# Designing a minibinder against a SUKH-4 immunity protein

The target is the SUKH-4 immunity protein of a toxin-antitoxin system from Actinocrispum wychmicini.

Target sequence: MPVVTERLTAVMAAGLDELVADDHRIRLPTQAARRWDIPGHGQIALSRWGLPVDQLLVPGFQSETHPILVPNVAGENERRVIAPHQRLYVIGRWGRHESAAKIGAVAGDGRVLALWDSPLAVDDVHPDLAEHYRDLYRPAVEFVNSSVAQFVECCWRWRAAVEVLVADLEAYDPTWPTEAALAHCDLHESGKQIVMDQFRQIDPGIDGPATIWGETVLDELV

Starting binder sequence: MKRRRRLSEEEEELLLEIREILEEEFPGNPKEQFKVMRKVFRAYRRIPDEEIFIEYLRSELERLK

Predicted complex (target, then binder):
Amino acid sequence: MPVVTERLTAVMAAGLDELVADDHRIRLPTQAARRWDIPGHGQIALSRWGLPVDQLLVPGFQSETHPILVPNVAGENERRVIAPHQRLYVIGRWGRHESAAKIGAVAGDGRVLALWDSPLAVDDVHPDLAEHYRDLYRPAVEFVNSSVAQFVECCWRWRAAVEVLVADLEAYDPTWPTEAALAHCDLHESGKQIVMDQFRQIDPGIDGPATIWGETVLDELV
Amino acid sequence: MKRRRRLSEEEEELLLEIREILEEEFPGNPKEQFKVMRKVFRAYRRIPDEEIFIEYLRSELERLK
Repeated sequence: MPVVTERLTAVMAAGLDELVADDHRIRLPTQAARRWDIPGHGQIALSRWGLPVDQLLVPGFQSETHPILVPNVAGENERRVIAPHQRLYVIGRWGRHESAAKIGAVAGDGRVLALWDSPLAVDDVHPDLAEHYRDLYRPAVEFVNSSVAQFVECCWRWRAAVEVLVADLEAYDPTWPTEAALAHCDLHESGKQIVMDQFRQIDPGIDGPATIWGETVLDELV
Repeated sequence: MKRRRRLSEEEEELLLEIREILEEEFPGNPKEQFKVMRKVFRAYRRIPDEEIFIEYLRSELERLK
């Protein structure tokens, strides 16, 4: 069994207590977590394991006890996901740049959504490229996970998987014969599929590469 | 499992040229070199026609220069 496959399989099978990095996490205090109007599994996950602080997710629980996020629901695609009166608890941001999505848990049901200030549309691209992106549209509200507990689990497993995938990128030897380099690429891509398959088992709502997690796992950066 | 077609001599030569350019652009950086080669290998998988893949490789060489 290839090293990358073995290590990713182990990461996907490990208990969360083994994956959590105590010195690189943020937890919601138990008292605050119990006040969140979400399923109990999510409350426990946020207080017990918390969320990783590293490259992708920037966790931060603003107003620890109140759902202060207001979604942009001006469009029909956004209203199919969340109603205008619904509010979200702040979990953090999906990236370090100014336009990074806010990540929130929906008060009442505990779904985890990514929120942007506005949809991405074709007129957001350079005019020279507009013809190639005529159908471009990304809603201001996108699904991430069916629950906070599933989100916490995916985040910790992804953090561990990134370490394996980056080490595998670094293991490439530019002096290899083409056949060996191609085989290394095939194994690396198979590893990403192992992660996708496990995330779909954790949360069947992660249905394919066009989801936030699908785009994250299949990204060129890993 | 679907068996992949063998690379032709011309395809191997173009791939060698790409790898040489990547060593010049990213010396001692296998991660960055592999990210480019991965894109090329994905194209190899998507493009079963040798002549079309050779056109892709020549285009990629021009972009890298």

All structures and binding effects described here are inferred by computation, not observed in experiments.

## The binder's N-terminal loop and two helices

Step 1 makes the binder replacements L7Y and P30R, and the variant scores far below the starting design. Originally, L7 in the loop rests against target T178, and P30 in helix 2 lies against target E170 and Y172. Both new side chains are larger and may fit poorly, but the variant cannot be placed reliably on the target, so the cause is uncertain.

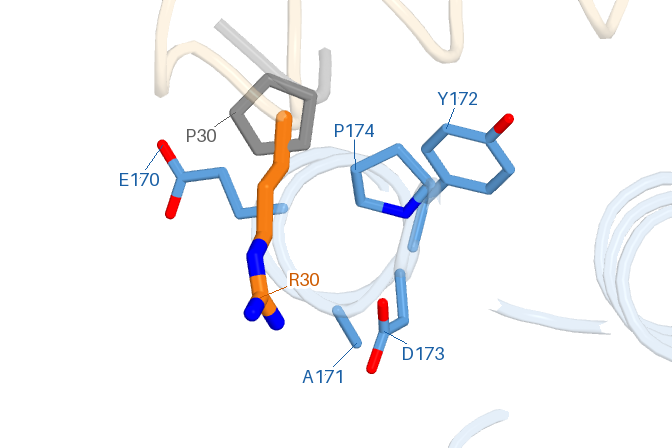
Binder P30R near target E170, Y172 and P174, with the old side chain in gray, the new one in orange and target residues in blue. The close-ups each come from a single predicted structure, whose polar contacts are dashed; the discussion ignores those that don't recur across predictions.

In step 2, R38N with F41M is predicted to impair binding severely. Binder R38 lies against target C185 and E220 and hydrogen-bonds to H188 and the backbone of E220 and V222, while binder F41 covers target A181, L182 and C185. No dependable complex emerges for the variant. Asparagine's shorter reach and the loss of the aromatic ring are both possible causes.

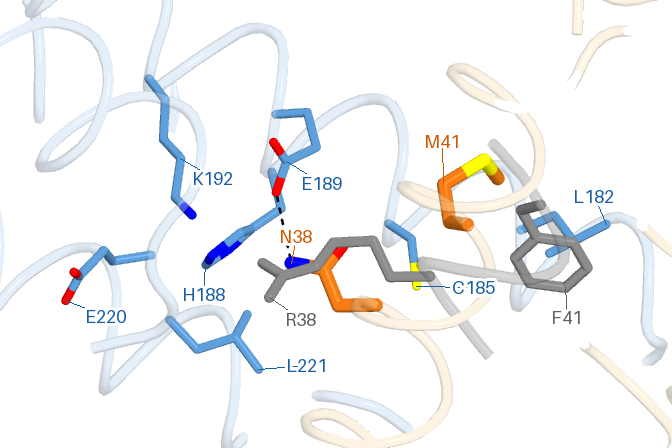
Binder R38N and F41M beside target L182, C185, H188 and E220.

Step 3 pairs P30S with F34I and also scores far below the start. The ring of binder F34 sits among target L169, Y172, H184, C185 and H188. A branched isoleucine may be unable to span this site, and serine lacks proline's rigid nonpolar ring, although the variant's position is too uncertain to check either idea.

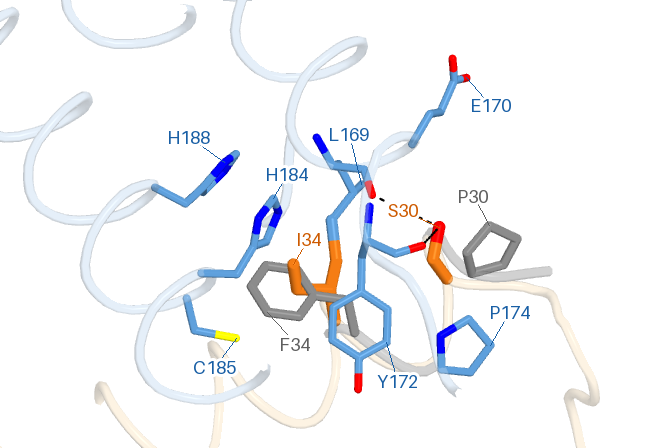
Binder F34I and P30S with target L169, E170, Y172, H184 and H188.

The replacements of step 4, R4W and Q33L, are predicted to be very harmful. Binder R4 forms salt bridges with target E179 and D186, and binder Q33 touches target Y172 and P174. The new contacts cannot be assigned, but an uncharged tryptophan cannot reproduce those salt bridges.

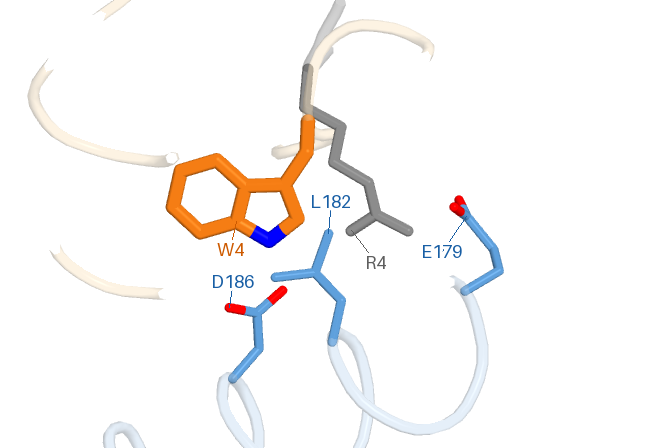
Binder R4W, laid onto the earlier design's pose, near target E179, L182 and D186.

Step 5 introduces R19T and F34P, which together score far below the start. Binder R19 reaches from helix 1 to hydrogen-bond with the backbone of target W176, probably too far for threonine. Proline removes the F34 ring and is likely to distort helix 2. With no clear binding arrangement for the variant, these remain inferences, and the starting design is still the best design so far.

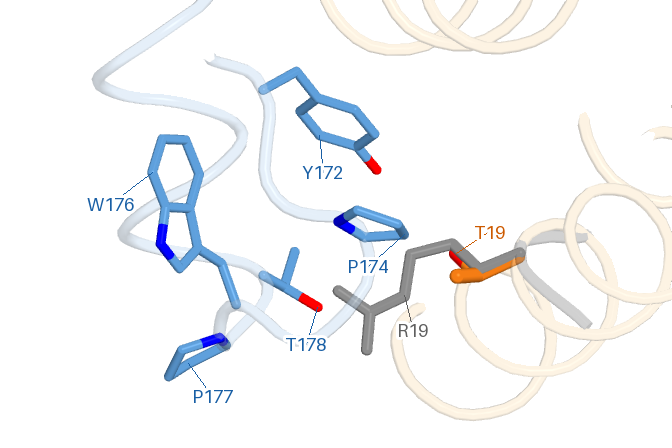
Binder R19T, superimposed on the earlier design's pose, near target Y172, P174 and W176.

## Helix 2 and the target's C-terminal segment

In step 6, K35E with R38F scores below the start. Binder K35 leans on target L221, whereas E35 only grazes L221 and L169. Binder F38 trades arginine's hydrogen bonds for packing against target C185, H188, E189 and L221. Binder R42 gains hydrogen bonds to the backbone of target L218 and D219, but binder L7 and F34 part from target T178 and H188, respectively. Adding a negative charge near the target's acidic tail may contribute to the decline.

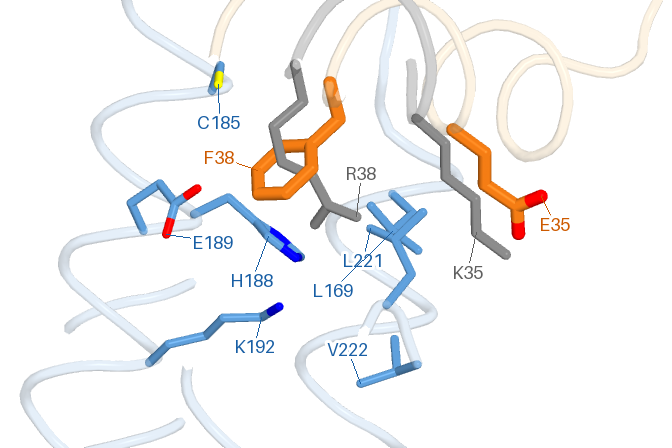
Binder R38F and K35E among target L169, C185, H188, E189 and L221.

Step 7 combines L7P with R38L and is predicted to improve binding. Binder P7 sits against target L182, where L7 had met T178. Binder L38 fits against target C185, H188 and L221 and removes a positive charge from beside target K192. Binder K35 and K39 gain contacts with target L169 and L221, respectively, and binder R42 bonds to the backbone of target L218.

Relief of charge repulsion is unlikely to be the whole explanation, since N38 and F38 also remove that charge. Leucine's size and nonpolar surface may suit the site, but its effect cannot be separated from that of P7. Both replacements are carried forward.

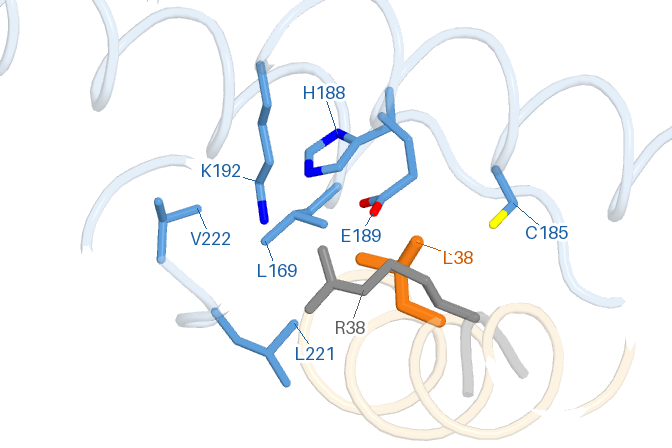
Binder R38L facing target C185, H188, K192 and L221.

With R42Q and Y44I, step 8 scores far below the new best design so far. Binder R42 makes a salt bridge with target E189 and hydrogen bonds to the backbone of L218 and D219, while Q42 keeps only a hydrogen bond to E189. Binder I44 loses the contact that Y44 makes with target L182. Arginine's interactions may be worth more than the cost of lying near target K192.

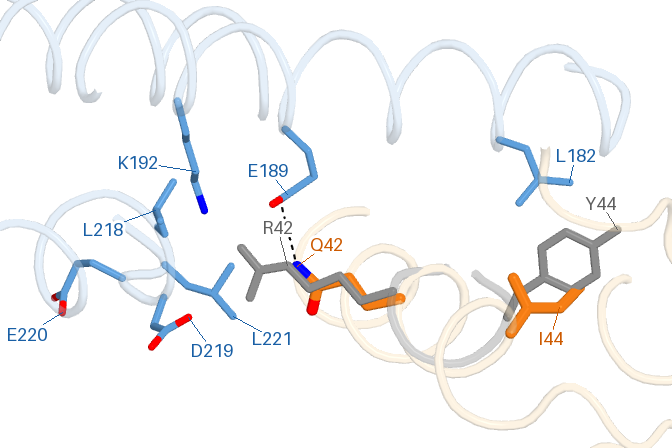
Binder R42Q and Y44I with target L182, E189, K192, L218 and D219.

Step 9, P30M with R42N, is predicted to impair binding greatly. Binder M30 retains target E170 and Y172 and adds P174, but binder N42 hardly reaches target C185 and E189. Binder R19 also loses its hydrogen bonds to target Y172 and the P174 backbone. Together, steps 8 and 9 suggest that position 42 needs length and positive charge, though neither changes it alone.

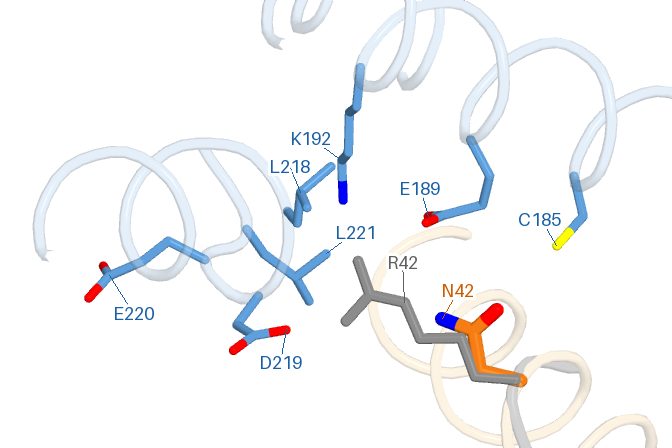
Binder R42N near target C185, E189, L218 and D219.

## Helix 1 and the target loop around P174

R19K and E23K, in step 10, are predicted to be harmless, scoring about level with the best design so far. Binder R19 hydrogen-bonds to target Y172 and the backbone of P174 and W176, and K19 keeps only the W176 bond. Binder K23 settles against target P174, which E23 merely brushes. The gain may offset the loss, or the lost bonds may matter little. Neither replacement is kept.

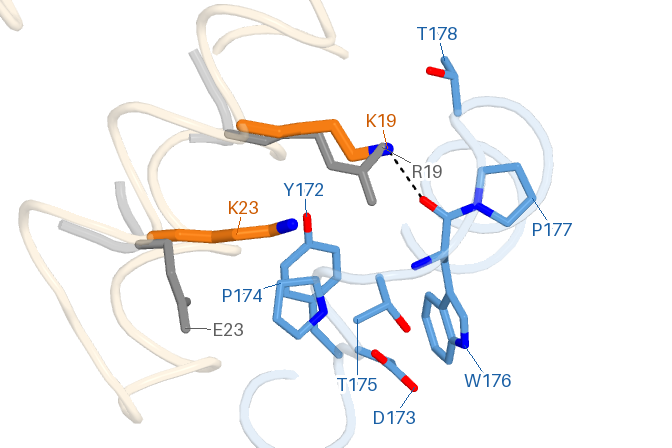
Binder R19K and E23K alongside target Y172, P174 and W176.

Step 11 makes R19N and K35M, a pair predicted to be very harmful. Beforehand, binder R19 bonds to the target loop and binder K35 contacts target L169. Afterward, no trustworthy complex is available. Like threonine, asparagine may be too short to reach a backbone that lysine and arginine both reach, but K35M could share the responsibility.

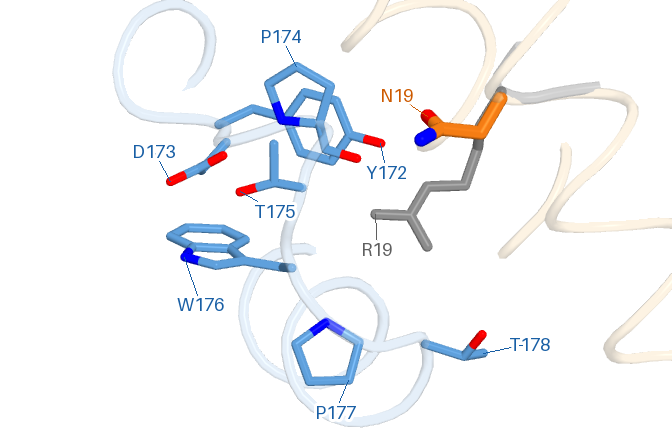
Binder R19N, overlaid on the earlier design's pose, near target Y172, P174 and W176.

## Along the face of helix 2

In step 12, K31R with F41Y scores above the best design so far. Binder R31 keeps lysine's contacts with target L169 and E170, adds V166 and hydrogen-bonds to the backbone of V222. Where F41 covers target A181, L182 and C185, binder Y41 lies along C185, D186 and E189 and hydrogen-bonds to D186.

Tyrosine plausibly suits this acidic stretch because it offers both a ring and a hydrogen-bond donor. Elsewhere, binder L15 meets target T178, and binder Y44 leaves target L182. Either replacement could account for the gain, and both are kept.

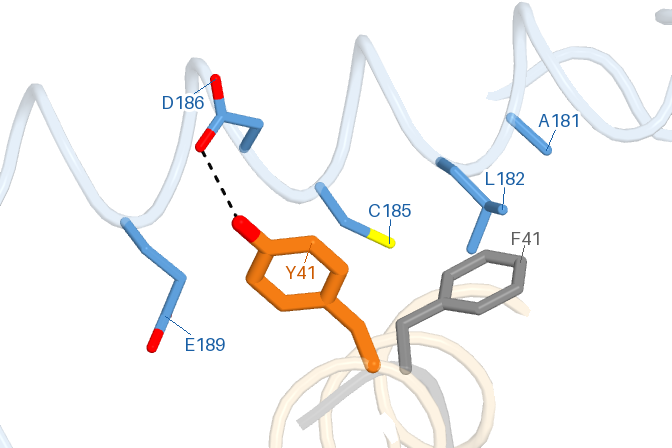
Binder F41Y against target A181, L182, C185, D186 and E189.

Step 13 brings K2M and Y44F, which are predicted to be helpful. Neither binder position holds a lasting contact with the target before or after, so direct contacts do not explain the result. Binder R4 gains packing and a salt bridge with target D186, perhaps through a small shift of the loop. Both replacements join the best design so far.

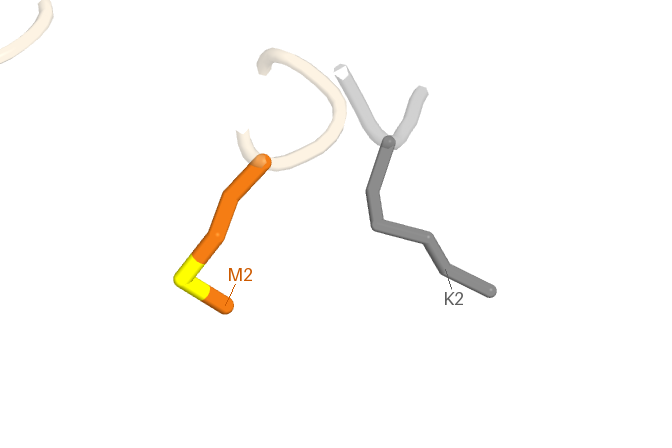
Binder K2M, with no target residue near enough to be drawn.

P7E with F34Y, in step 14, scores far below that design. Binder E7 gives up proline's contact with target L182, and binder R4 lets go of target L182 and D186. Binder Y34 keeps most of phenylalanine's neighbors, exchanges target H188 for D168 and hydrogen-bonds to the backbone of H184 and C185. Extra hydrogen bonds thus do not guarantee a better design: the loosened loop may outweigh them, or the hydroxyl may fit poorly.

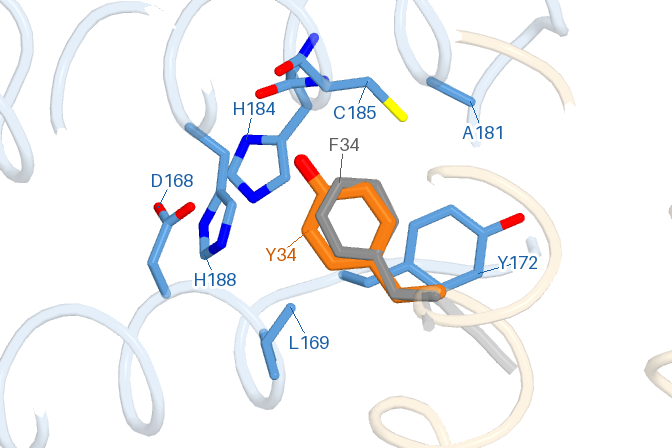
Binder F34Y surrounded by target D168, L169, Y172, H184, C185 and H188.

## The target helix from E179 to E189

Step 15 makes R4N and P30G and is predicted to impair binding sharply. Binder R4 pairs with target E179 and D186 and lies against L182, whereas N4 has no stable contact. Binder G30 only skims target L169 and Y172, in place of proline's packing with E170 and Y172. New interactions, including a salt bridge from binder R31 to target E170, do not compensate.

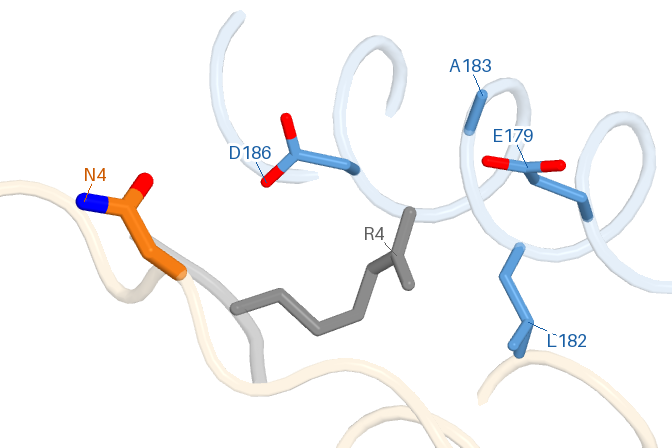
Binder R4N opposite target E179, L182 and D186.

In step 16, R4F with E23F scores far below the best design so far. Binder F23 contacts target P174, as E23 does in this design, but binder F4 makes only glancing contact with target D186. Tryptophan, asparagine and phenylalanine at position 4 all accompany large declines. Each comes with a second replacement, yet the pattern points to the missing positive charge.

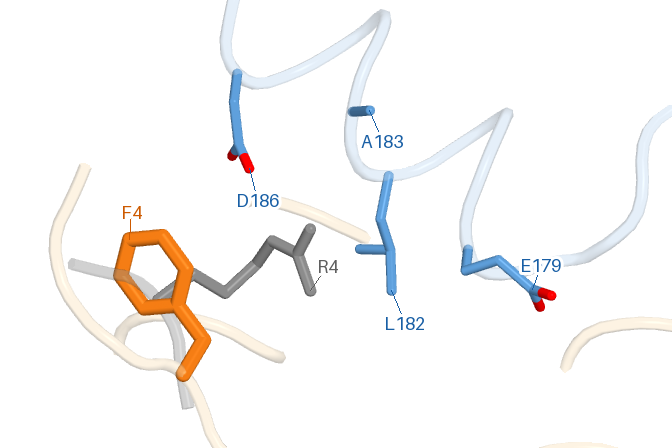
Binder R4F beside target E179, L182, A183 and D186.

The pair in step 17, M1F and L38N, is predicted to be very harmful. Binder M1 has only a marginal contact with target S190, and F1 has no consistent one. Binder N38 keeps target C185 and hydrogen-bonds to E189, but loses leucine's packing with H188 and L221. Binder R4 also loses its salt bridge to target E179. A small polar residue at position 38 seems a poor substitute for leucine, although disturbance of the loop may contribute.

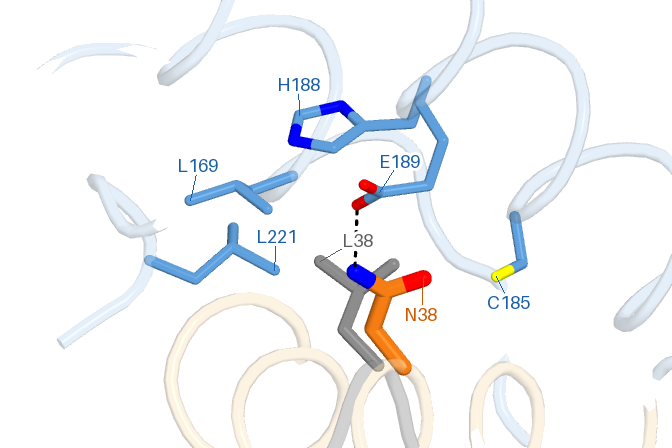
Binder L38N among target C185, H188, E189 and L221.

## The whole interface

The best design overall is that of step 13, which carries K2M, L7P, K31R, R38L, F41Y and Y44F. It scores far above the start, and its interface is predicted with confidence.

Final binder sequence: MMRRRRPSEEEEELLLEIREILEEEFPGNPREQFKVMLKVYRAFRRIPDEEIFIEYLRSELERLK

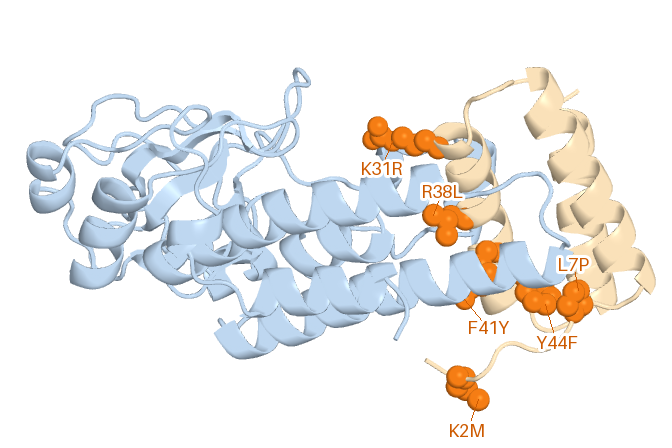
The final complex, with the target in pale blue, the binder in pale orange and side chains that differ from the start as orange spheres.

The predictions favor a binder helix with a nonpolar center: phenylalanine at 34 among target L169, Y172, H184, C185 and H188, and leucine at 38 against target C185, H188 and L221. On one side, they favor proline at 30 and arginine at 31 near target E170. On the other, they favor tyrosine at 41, which can hydrogen-bond to target D186.

Around this center, long, positively charged binder side chains are preferred. R4 pairs with target E179 and D186, R42 with target E189 and the C-terminal backbone, and arginine or lysine at 19 reaches the backbone of target W176. Binder R45 also pairs with target D186 but is untested, while binder P7 covers target L182.

Because every step changes two residues, these preferences remain inferences. Within that limit, the predictions argue against neutral residues at binder positions 4, 19 and 42, against replacing P30 or F34, against asparagine or arginine at 38, and against adding glutamate at 7 or 35 near this acidic target surface.